Biochemist: How does a binder grip helices where acidic, basic and greasy side chains lie close together? That is the problem this ESAT-6-like protein poses for a nanobody.

The target: MATKNTVNIQKMMSAATELDNIHASMTKQIKKLDETMSSIKQVWSGEAATTYLKQYDKNYTAFQNMAKAIRGASDALTENCNTYNQADSKAMDIVQKLSHRG

The starting nanobody: QVQLQESGGGLVQAGGSLRLSCKASGIIDDNYKLTWYRQAPGKERELVALILSSGITATVDSVKGRFTISRDNVQNTVYLEMNNLKPEDTAVYYCNAYDRDTGDNYWGQGTQVTVSS

Computed backbone of the complex, before any changes:
């Protein structure tokens, strides 16, 4: 547990790691899905197939974008750990300077 | 496959400095997260600092302002610069490489850091 004046950096870094694990798992499953659908495209044809596979392509793009967003969230959590450390150090320096003048 | 080798550990007096190195053999792509962990006797392994390929870093509060992580992408080496060392920093320090696209983890064998009072 962090001090009462700091963010719990350990928990933020653990959350970023969990998001990375989720992203890696999603990426593997998205690849499996694409391989399976490629096989189906080879053996399924006609207007119904064309209509369904167009919707699948849109959904596939959405899955890829979700994976990218999860990675982005992990990066943001990691960067926030650094930002909180810098901001906290600046605040303490300012307080110490004011104390010496007061 | 990635193999990691830590170096730079040793015995140092309190207040002293050490620089740990972790050299990677094999390909370290832009999708790797590189982390230093440490484990003191009888305690659980704890995260110390990490660096992303973008250059973003994070460090835990207990080493804030004393430890700095950095990376040399050309030499496939990550560093931990440790300053103002304290006896409570005594531990085996481990380098970890995590492939954020596959979920694969790679660990070094560790390097001992001992800080005497």
């Amino acid at each position: 547990m962090a001090t009462k004046n700091t963010v719990n950096i350990q928990k933020m870094m653990s959350a970023a790691t969990e998001l990375d694990n989720i992203h890696a798992s999603m990426t593997k499953q998205i690849k499996k899905l694409d391989e399976t659908m490629s096989s189906i495209k080879q053996v399924w044809s006609g207007e119904a197939a064309t209509t369904y596979l167009k919707q699948y392509d849109k959904n596939y793009t959405a899955f890829q974008n979700m994976a990218k967003a999860i990675r982005g969230a992990s990066d943001a959590l990691t960067e926030n750990c650094n930002t909180y450390n810098q901001a906290d150090s600046k605040a303490m320096d300012i307080v110490q300077k004011l104390s010496h003048r007061g | 496959q990635v193999q990691l080798q830590e170096s730079g550990g040793g015995l140092v007096q309190a207040g002293g400095s050490l620089r740990l190195s972790c050299k990677a053999s094999g390909i370290i792509d832009d999708n790797y997260k590189l982390t230093w962990y440490r484990q003191a006797p009888g305690k659980e392994r704890e995260l110390v600092a990490l660096i992303l390929s973008s250059g973003i870093t994070a460090t835990v509060d207990s080493v804030k302002g004393r430890f700095t992580i950095s990376r040399d992408n050309v030499q496939n080496t990550v560093y931990l610069e440790m300053n103002n060392l304290k006896p409570e920093d005594t531990a085996v320090y481990y380098c970890n490489a995590y492939d954020r696209d596959t979920g694969d983890n790679y660990w070094g064998q560790g390097t001992q850091v001992t800080v005497s009072s």

Structural biologist: Every structure and outcome here is a computed prediction, with no lab measurement behind it. Numbering runs sequentially along each chain, not by an antibody scheme.

Biochemist: Binder L50 rests on target M13, L52 on D75 and T78, T57 grazes T78 and N82, and D101 pairs with R71. Does L50N/L52K/T57N/D101K outperform the start?

Structural biologist: No, it is predicted to underperform, with no reliable pose. Losing two leucines and facing target R71 with lysine could both hurt.

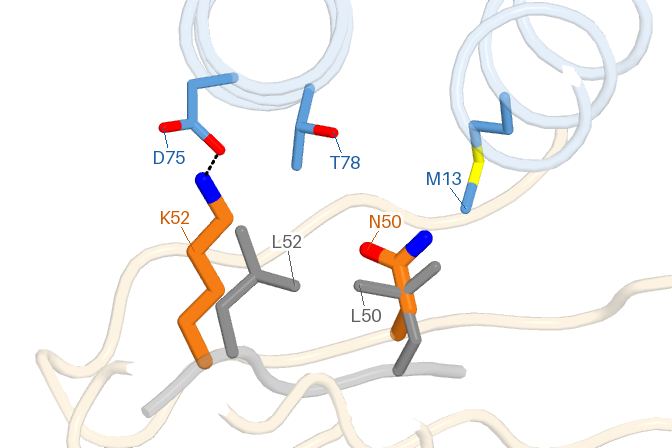
L52K and L50N near target M13, D75 and T78, with old side chains gray, new ones orange and target residues blue. Dashes in these pictures mark polar contacts in a single prediction; the discussion ignores those that don't recur across predictions.

Biochemist: Rate K33D/A58Q/T59H/T102Q. Binder K33 bonds to target T17 and D20, A58 touches M13, and the backbones of T59 and T102 bond to N85 and K28.

Structural biologist: Most likely very harmful, and the model cannot place the binder confidently. One suspect is the acid replacing a lysine beside target D20.

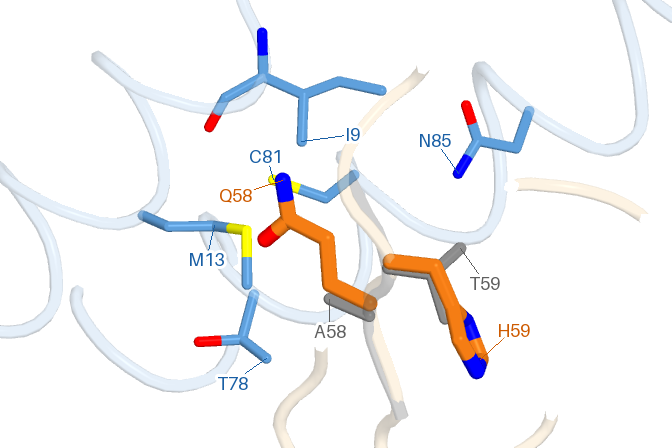
A58Q and T59H, overlaid on the earlier pose, near target M13, C81 and N85.

Biochemist: Binder L34 has no steady target contact. Tighter or looser after L34M?

Structural biologist: Neither, really, in the prediction. Methionine makes no steady contact either, which probably explains it. Leucine stays.

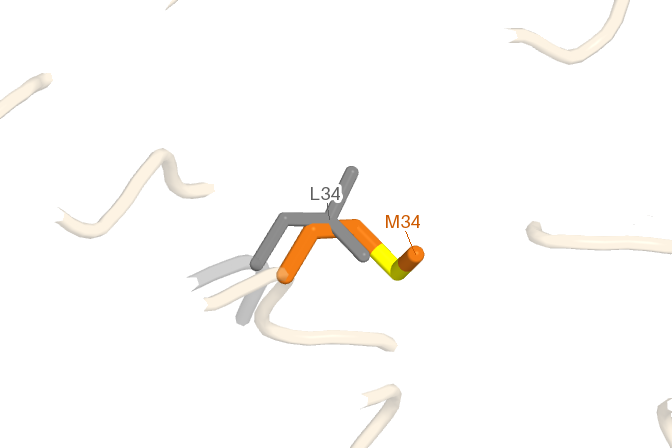
L34M, with no target residue close enough to draw.

Biochemist: Binder T57 only brushes target T78 and N82. Does T57S beat the start?

Structural biologist: Yes, it is predicted to, and it becomes the working design. The S57 backbone hydrogen-bonds to target N82, and binder A58 gains packing on C81. Dropping a methyl group may let this stretch settle closer.

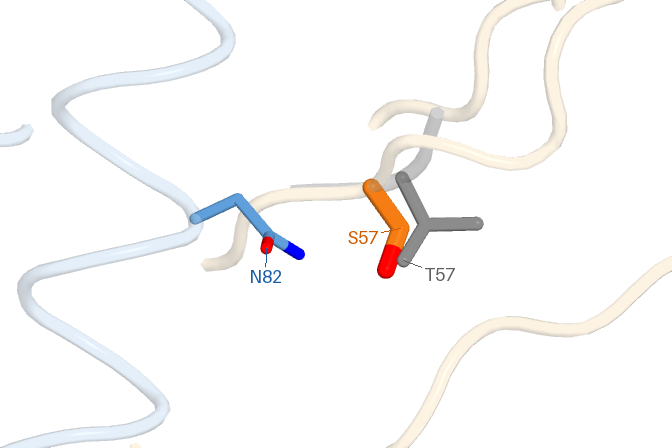
T57S beside target N82.

Biochemist: Binder Y98 bonds to target D20 and N21. R100 forms salt bridges with target D20 and D75, bonds to H23 and S74, and lies against R71. How do you rate Y98S/R100N?

Structural biologist: Beneficial, the model suggests, so both carry forward. Each new residue hydrogen-bonds to target R71, and binder K33 gains S74 and D75, though it also nears R71. Binder D101 loses its salt bridge, and I56 and T102 each lose a contact. Relieving repulsion between the arginines may outweigh those losses.

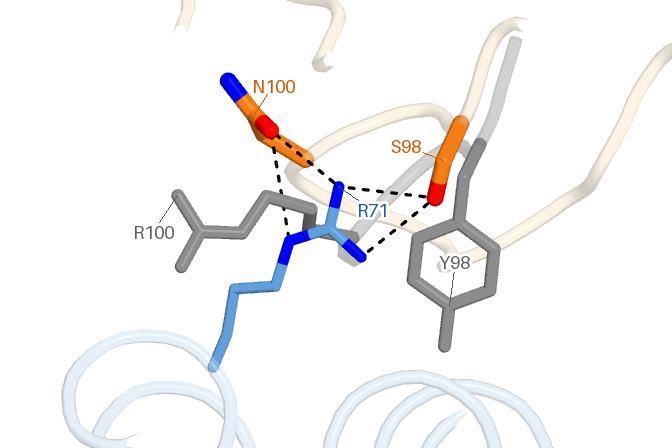
R100N and Y98S beside target R71, with the old binder overlaid on the new pose.

Biochemist: Tighter or looser with I56H/A58T/T59I/G103L? Binder I56 covers target E79 and N82, A58 meets M13 and C81, T59 bonds to N85, and G103 skims H23, A24 and R71.

Structural biologist: Much looser, by prediction, with no dependable pose. Larger side chains may crowd a close fit, but I cannot single one out.

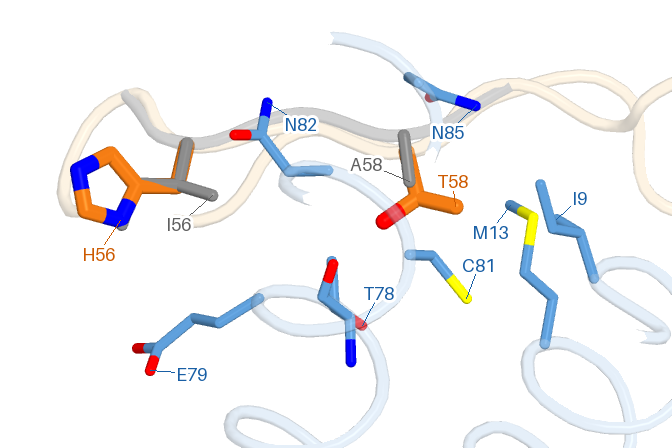
A58T and I56H, overlaid on the earlier pose, near target M13, E79, C81 and N82.

Biochemist: Binder K33 now bridges target D20 and D75 and bonds to S74, close to R71. Does K33R improve on the working design?

Structural biologist: No, it is predicted to fall far short. Arginine keeps target D20 and S74 and adds T78, but loses D75, while binder S98 lets go of R71. New contacts from binder N100 and D104 don't compensate. Apparently shape matters here as well as charge.

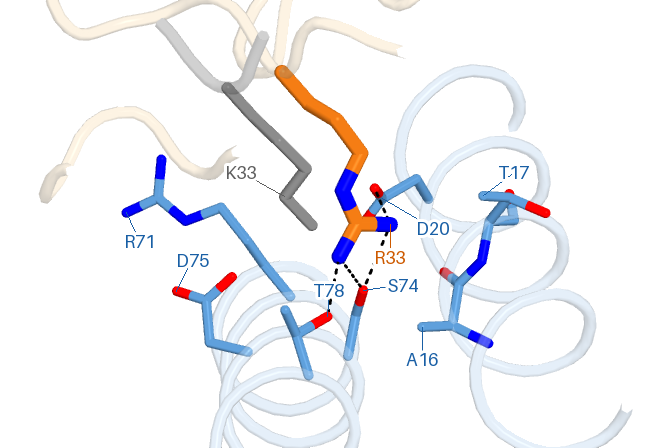
K33R among target D20, S74, D75 and T78.

Biochemist: Rate K33Y/T59F, which replaces that bridging lysine and the threonine whose backbone bonds to target N85.

Structural biologist: Very harmful, most likely, and no trustworthy pose emerges. Tyrosine cannot form lysine's salt bridges, and either ring might be too bulky.

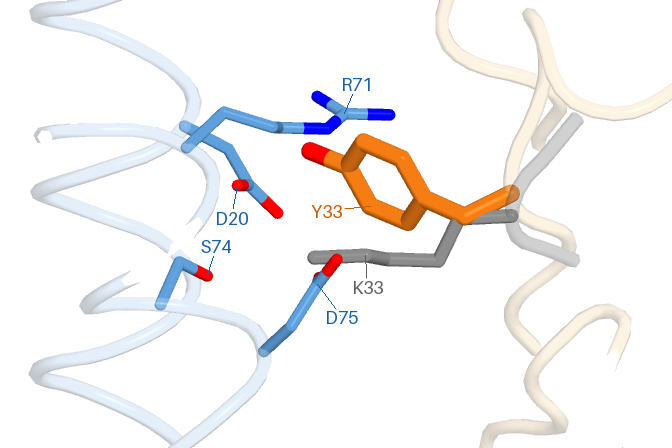
K33Y, overlaid on the earlier pose, near target D20, R71, S74 and D75.

Biochemist: K33H/L52S/S98Q/T102S also changes the lysine, along with binder L52 on target D75 and T78, S98 on R71, and T102, which grazes H23, A24 and T27. Tighter or looser?

Structural biologist: Far looser is the expectation. This candidate's placement is uncertain, but lost charge pairing and lost leucine packing are plausible causes.

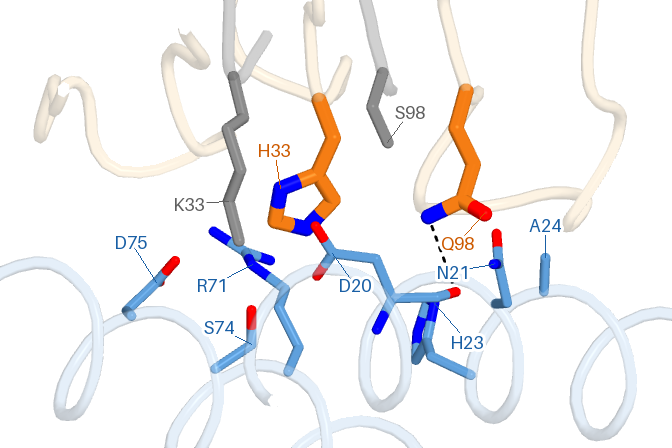
K33H and S98Q near target D20, H23, R71 and D75.

Biochemist: Is L52K/S57I/A58V/N100R an improvement? Binder L52 lies on target D75 and T78, S57 bonds to N82, A58 touches M13 and C81, and N100 bonds to R71.

Structural biologist: No, it underperforms in the model. Binder K52 pairs with target D75, R100 with D20 and D75, and D101 with R71, while I57 and V58 preserve the old contacts. However, binder K33 loses S74 and D75, and R100 sits against R71. The added positive charges may compete for the same acids.

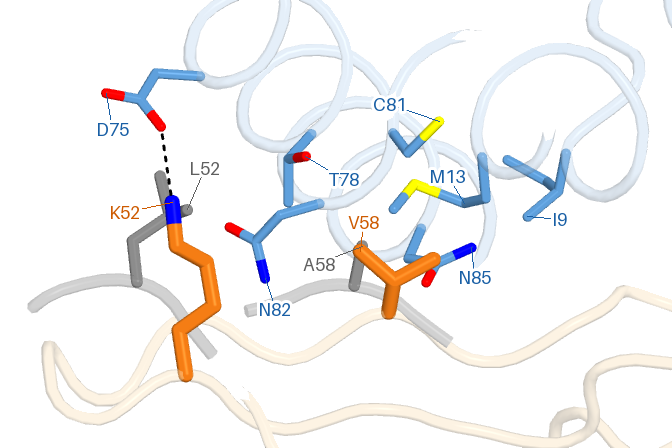
A58V and L52K near target M13, D75, C81 and N82.

Biochemist: Your rating of K33Q/L50T/L52K/I56K? Besides the lysine bridging the acids, it changes binder L50 on target M13 and T78, L52 on D75 and T78, and I56 on E79 and N82.

Structural biologist: Very harmful, the prediction says, without a settled pose. My inference is that this surface needs nonpolar packing despite its acids, though losing K33 could suffice.

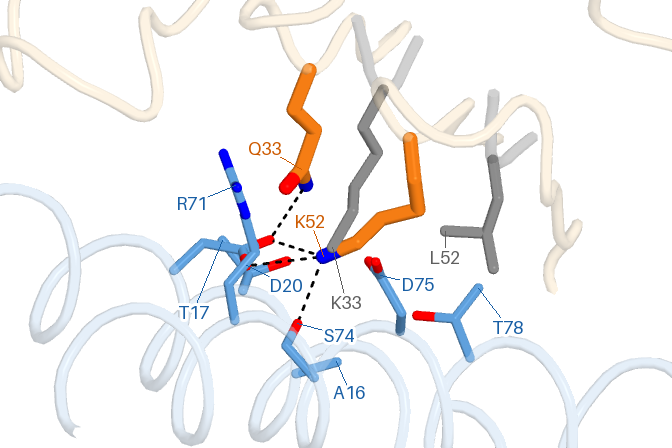
L52K and K33Q near target D20, S74, D75 and T78.

Biochemist: L50I/L52F/D99V/T102Q alters those same packing leucines, plus binder D99 and T102, both lightly touching target H23 and its surroundings. Tighter or looser?

Structural biologist: Much looser, as computed, with no convincing placement. Perhaps the leucines' shape matters beyond their greasiness, but the other substitutions confound that.

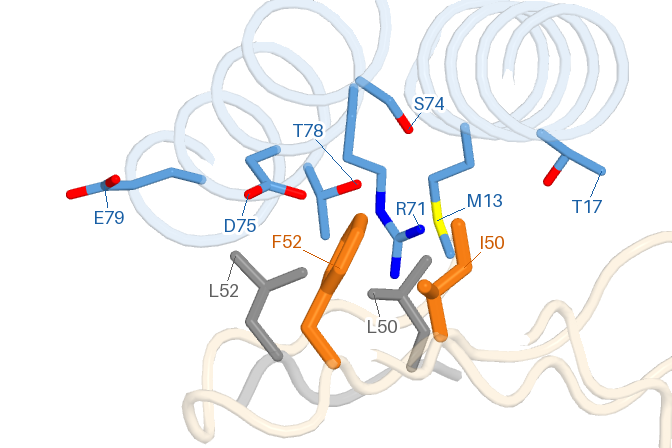
L52F and L50I near target M13, D75 and T78.

Biochemist: Does K33L/L50F outperform the working design, where the lysine holds target D20 and D75 and the leucine covers M13 and T78?

Structural biologist: No, it is expected to do far worse, and its pose is unresolved. Leucine offers those acids no charge, and phenylalanine may overfill its space.

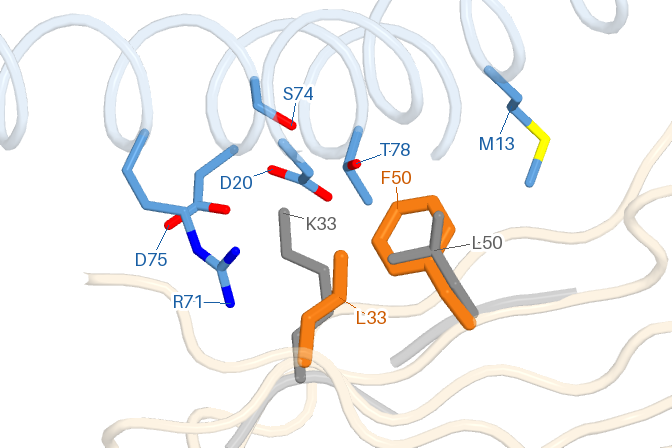
K33L and L50F, overlaid on the earlier pose, near target M13, D20, D75 and T78.

Biochemist: Rate S53G/S54N/S98Y/N100Y. Binder S53 and S54 lack steady contacts, while S98 and N100 bond to target R71.

Structural biologist: Beneficial by prediction, and it becomes the working design. Y98 lies on target D20 and A24, bonding to their backbones and to H23. Y100 bonds to target D20 and packs against D20, H23 and R71. Binder N31 gains R71 and D104 gains K28, although K33 releases S74 and D75. G53 makes no steady contact and N54 merely brushes target E79, so I suspect the tyrosines' broad, uncharged surfaces, though no candidate isolates them.

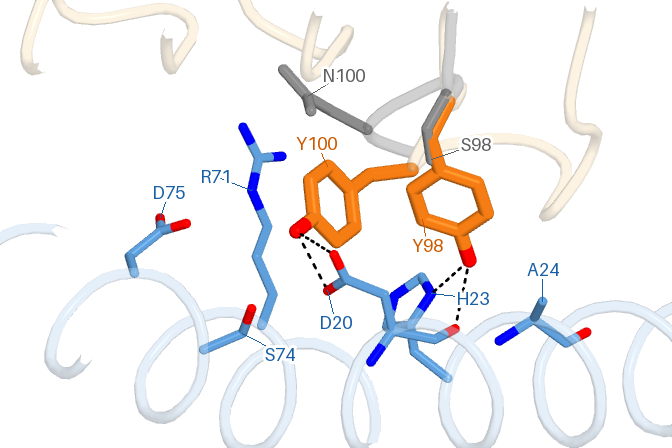
N100Y and S98Y against target D20, H23, A24 and R71.

Biochemist: With binder S57 bonded to target N82 and Y100 spanning D20, H23 and R71, is S57T/Y100R tighter or looser?

Structural biologist: Far looser, according to the model. T57 still bonds to target N82, but binder A58 loses C81. R100 pairs with target D20 and D75, again beside R71. Both the restored methyl and the repulsion could contribute.

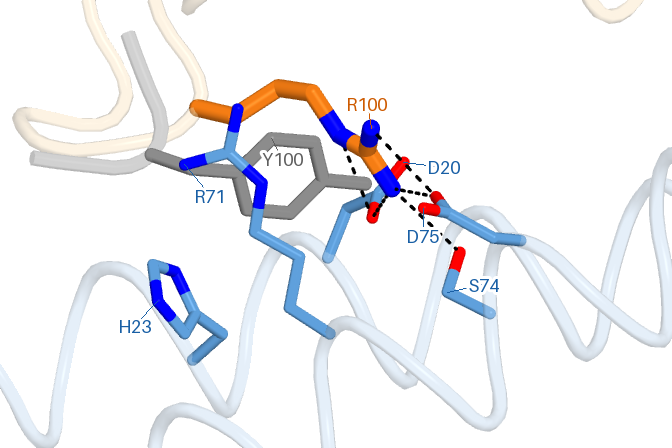
Y100R near target D20, H23, R71 and D75.

Biochemist: The binder's two tyrosines cover target D20, H23, A24 and R71. Does Y98D/Y100S do better?

Structural biologist: No, it is predicted to do much worse. D98 pairs with target R71 but sits near D20, S100 touches H23 and R71, and binder N31 loses its bond. Lost aromatic packing and repulsion between acids are likely reasons.

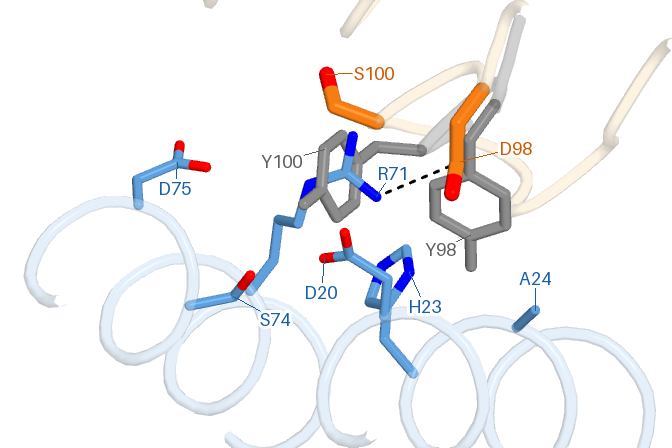
Y100S and Y98D near target D20, H23, A24 and R71.

Biochemist: Which design comes out best overall?

Structural biologist: The one carrying S53G/S54N/T57S/R100Y, with Y98 restored. It is predicted to be far better than the start, with moderate confidence in its interface.

Its sequence: QVQLQESGGGLVQAGGSLRLSCKASGIIDDNYKLTWYRQAPGKERELVALILGNGISATVDSVKGRFTISRDNVQNTVYLEMNNLKPEDTAVYYCNAYDYDTGDNYWGQGTQVTVSS

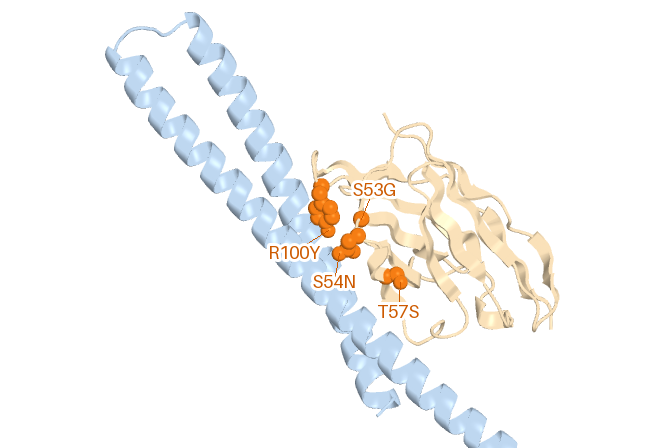
The final complex, target pale blue and binder pale orange, with side chains that differ from the start as orange spheres.

Biochemist: So what does this target want from a binder?

Structural biologist: The predictions favor lysine at binder position 33, paired with target D20; even arginine fares badly. They favor aliphatic L50, L52 and I56 across target M13, D75, T78 and E79, and small residues at 57 and 58 beside N82 and C81. Tyrosines suit binder positions 98 and 100, covering target D20, H23, A24 and R71. The binder's framework also contributes, with L47 and V60 on target M13 and K64 on D88, though these are never varied.

They disfavor arginine at 100, an acid at 33 or 98, and polar replacements for the leucines, although that evidence comes from combined substitutions. Extra salt bridges alone do not assure better predicted binding, because this target's acids have a positive neighbor in R71.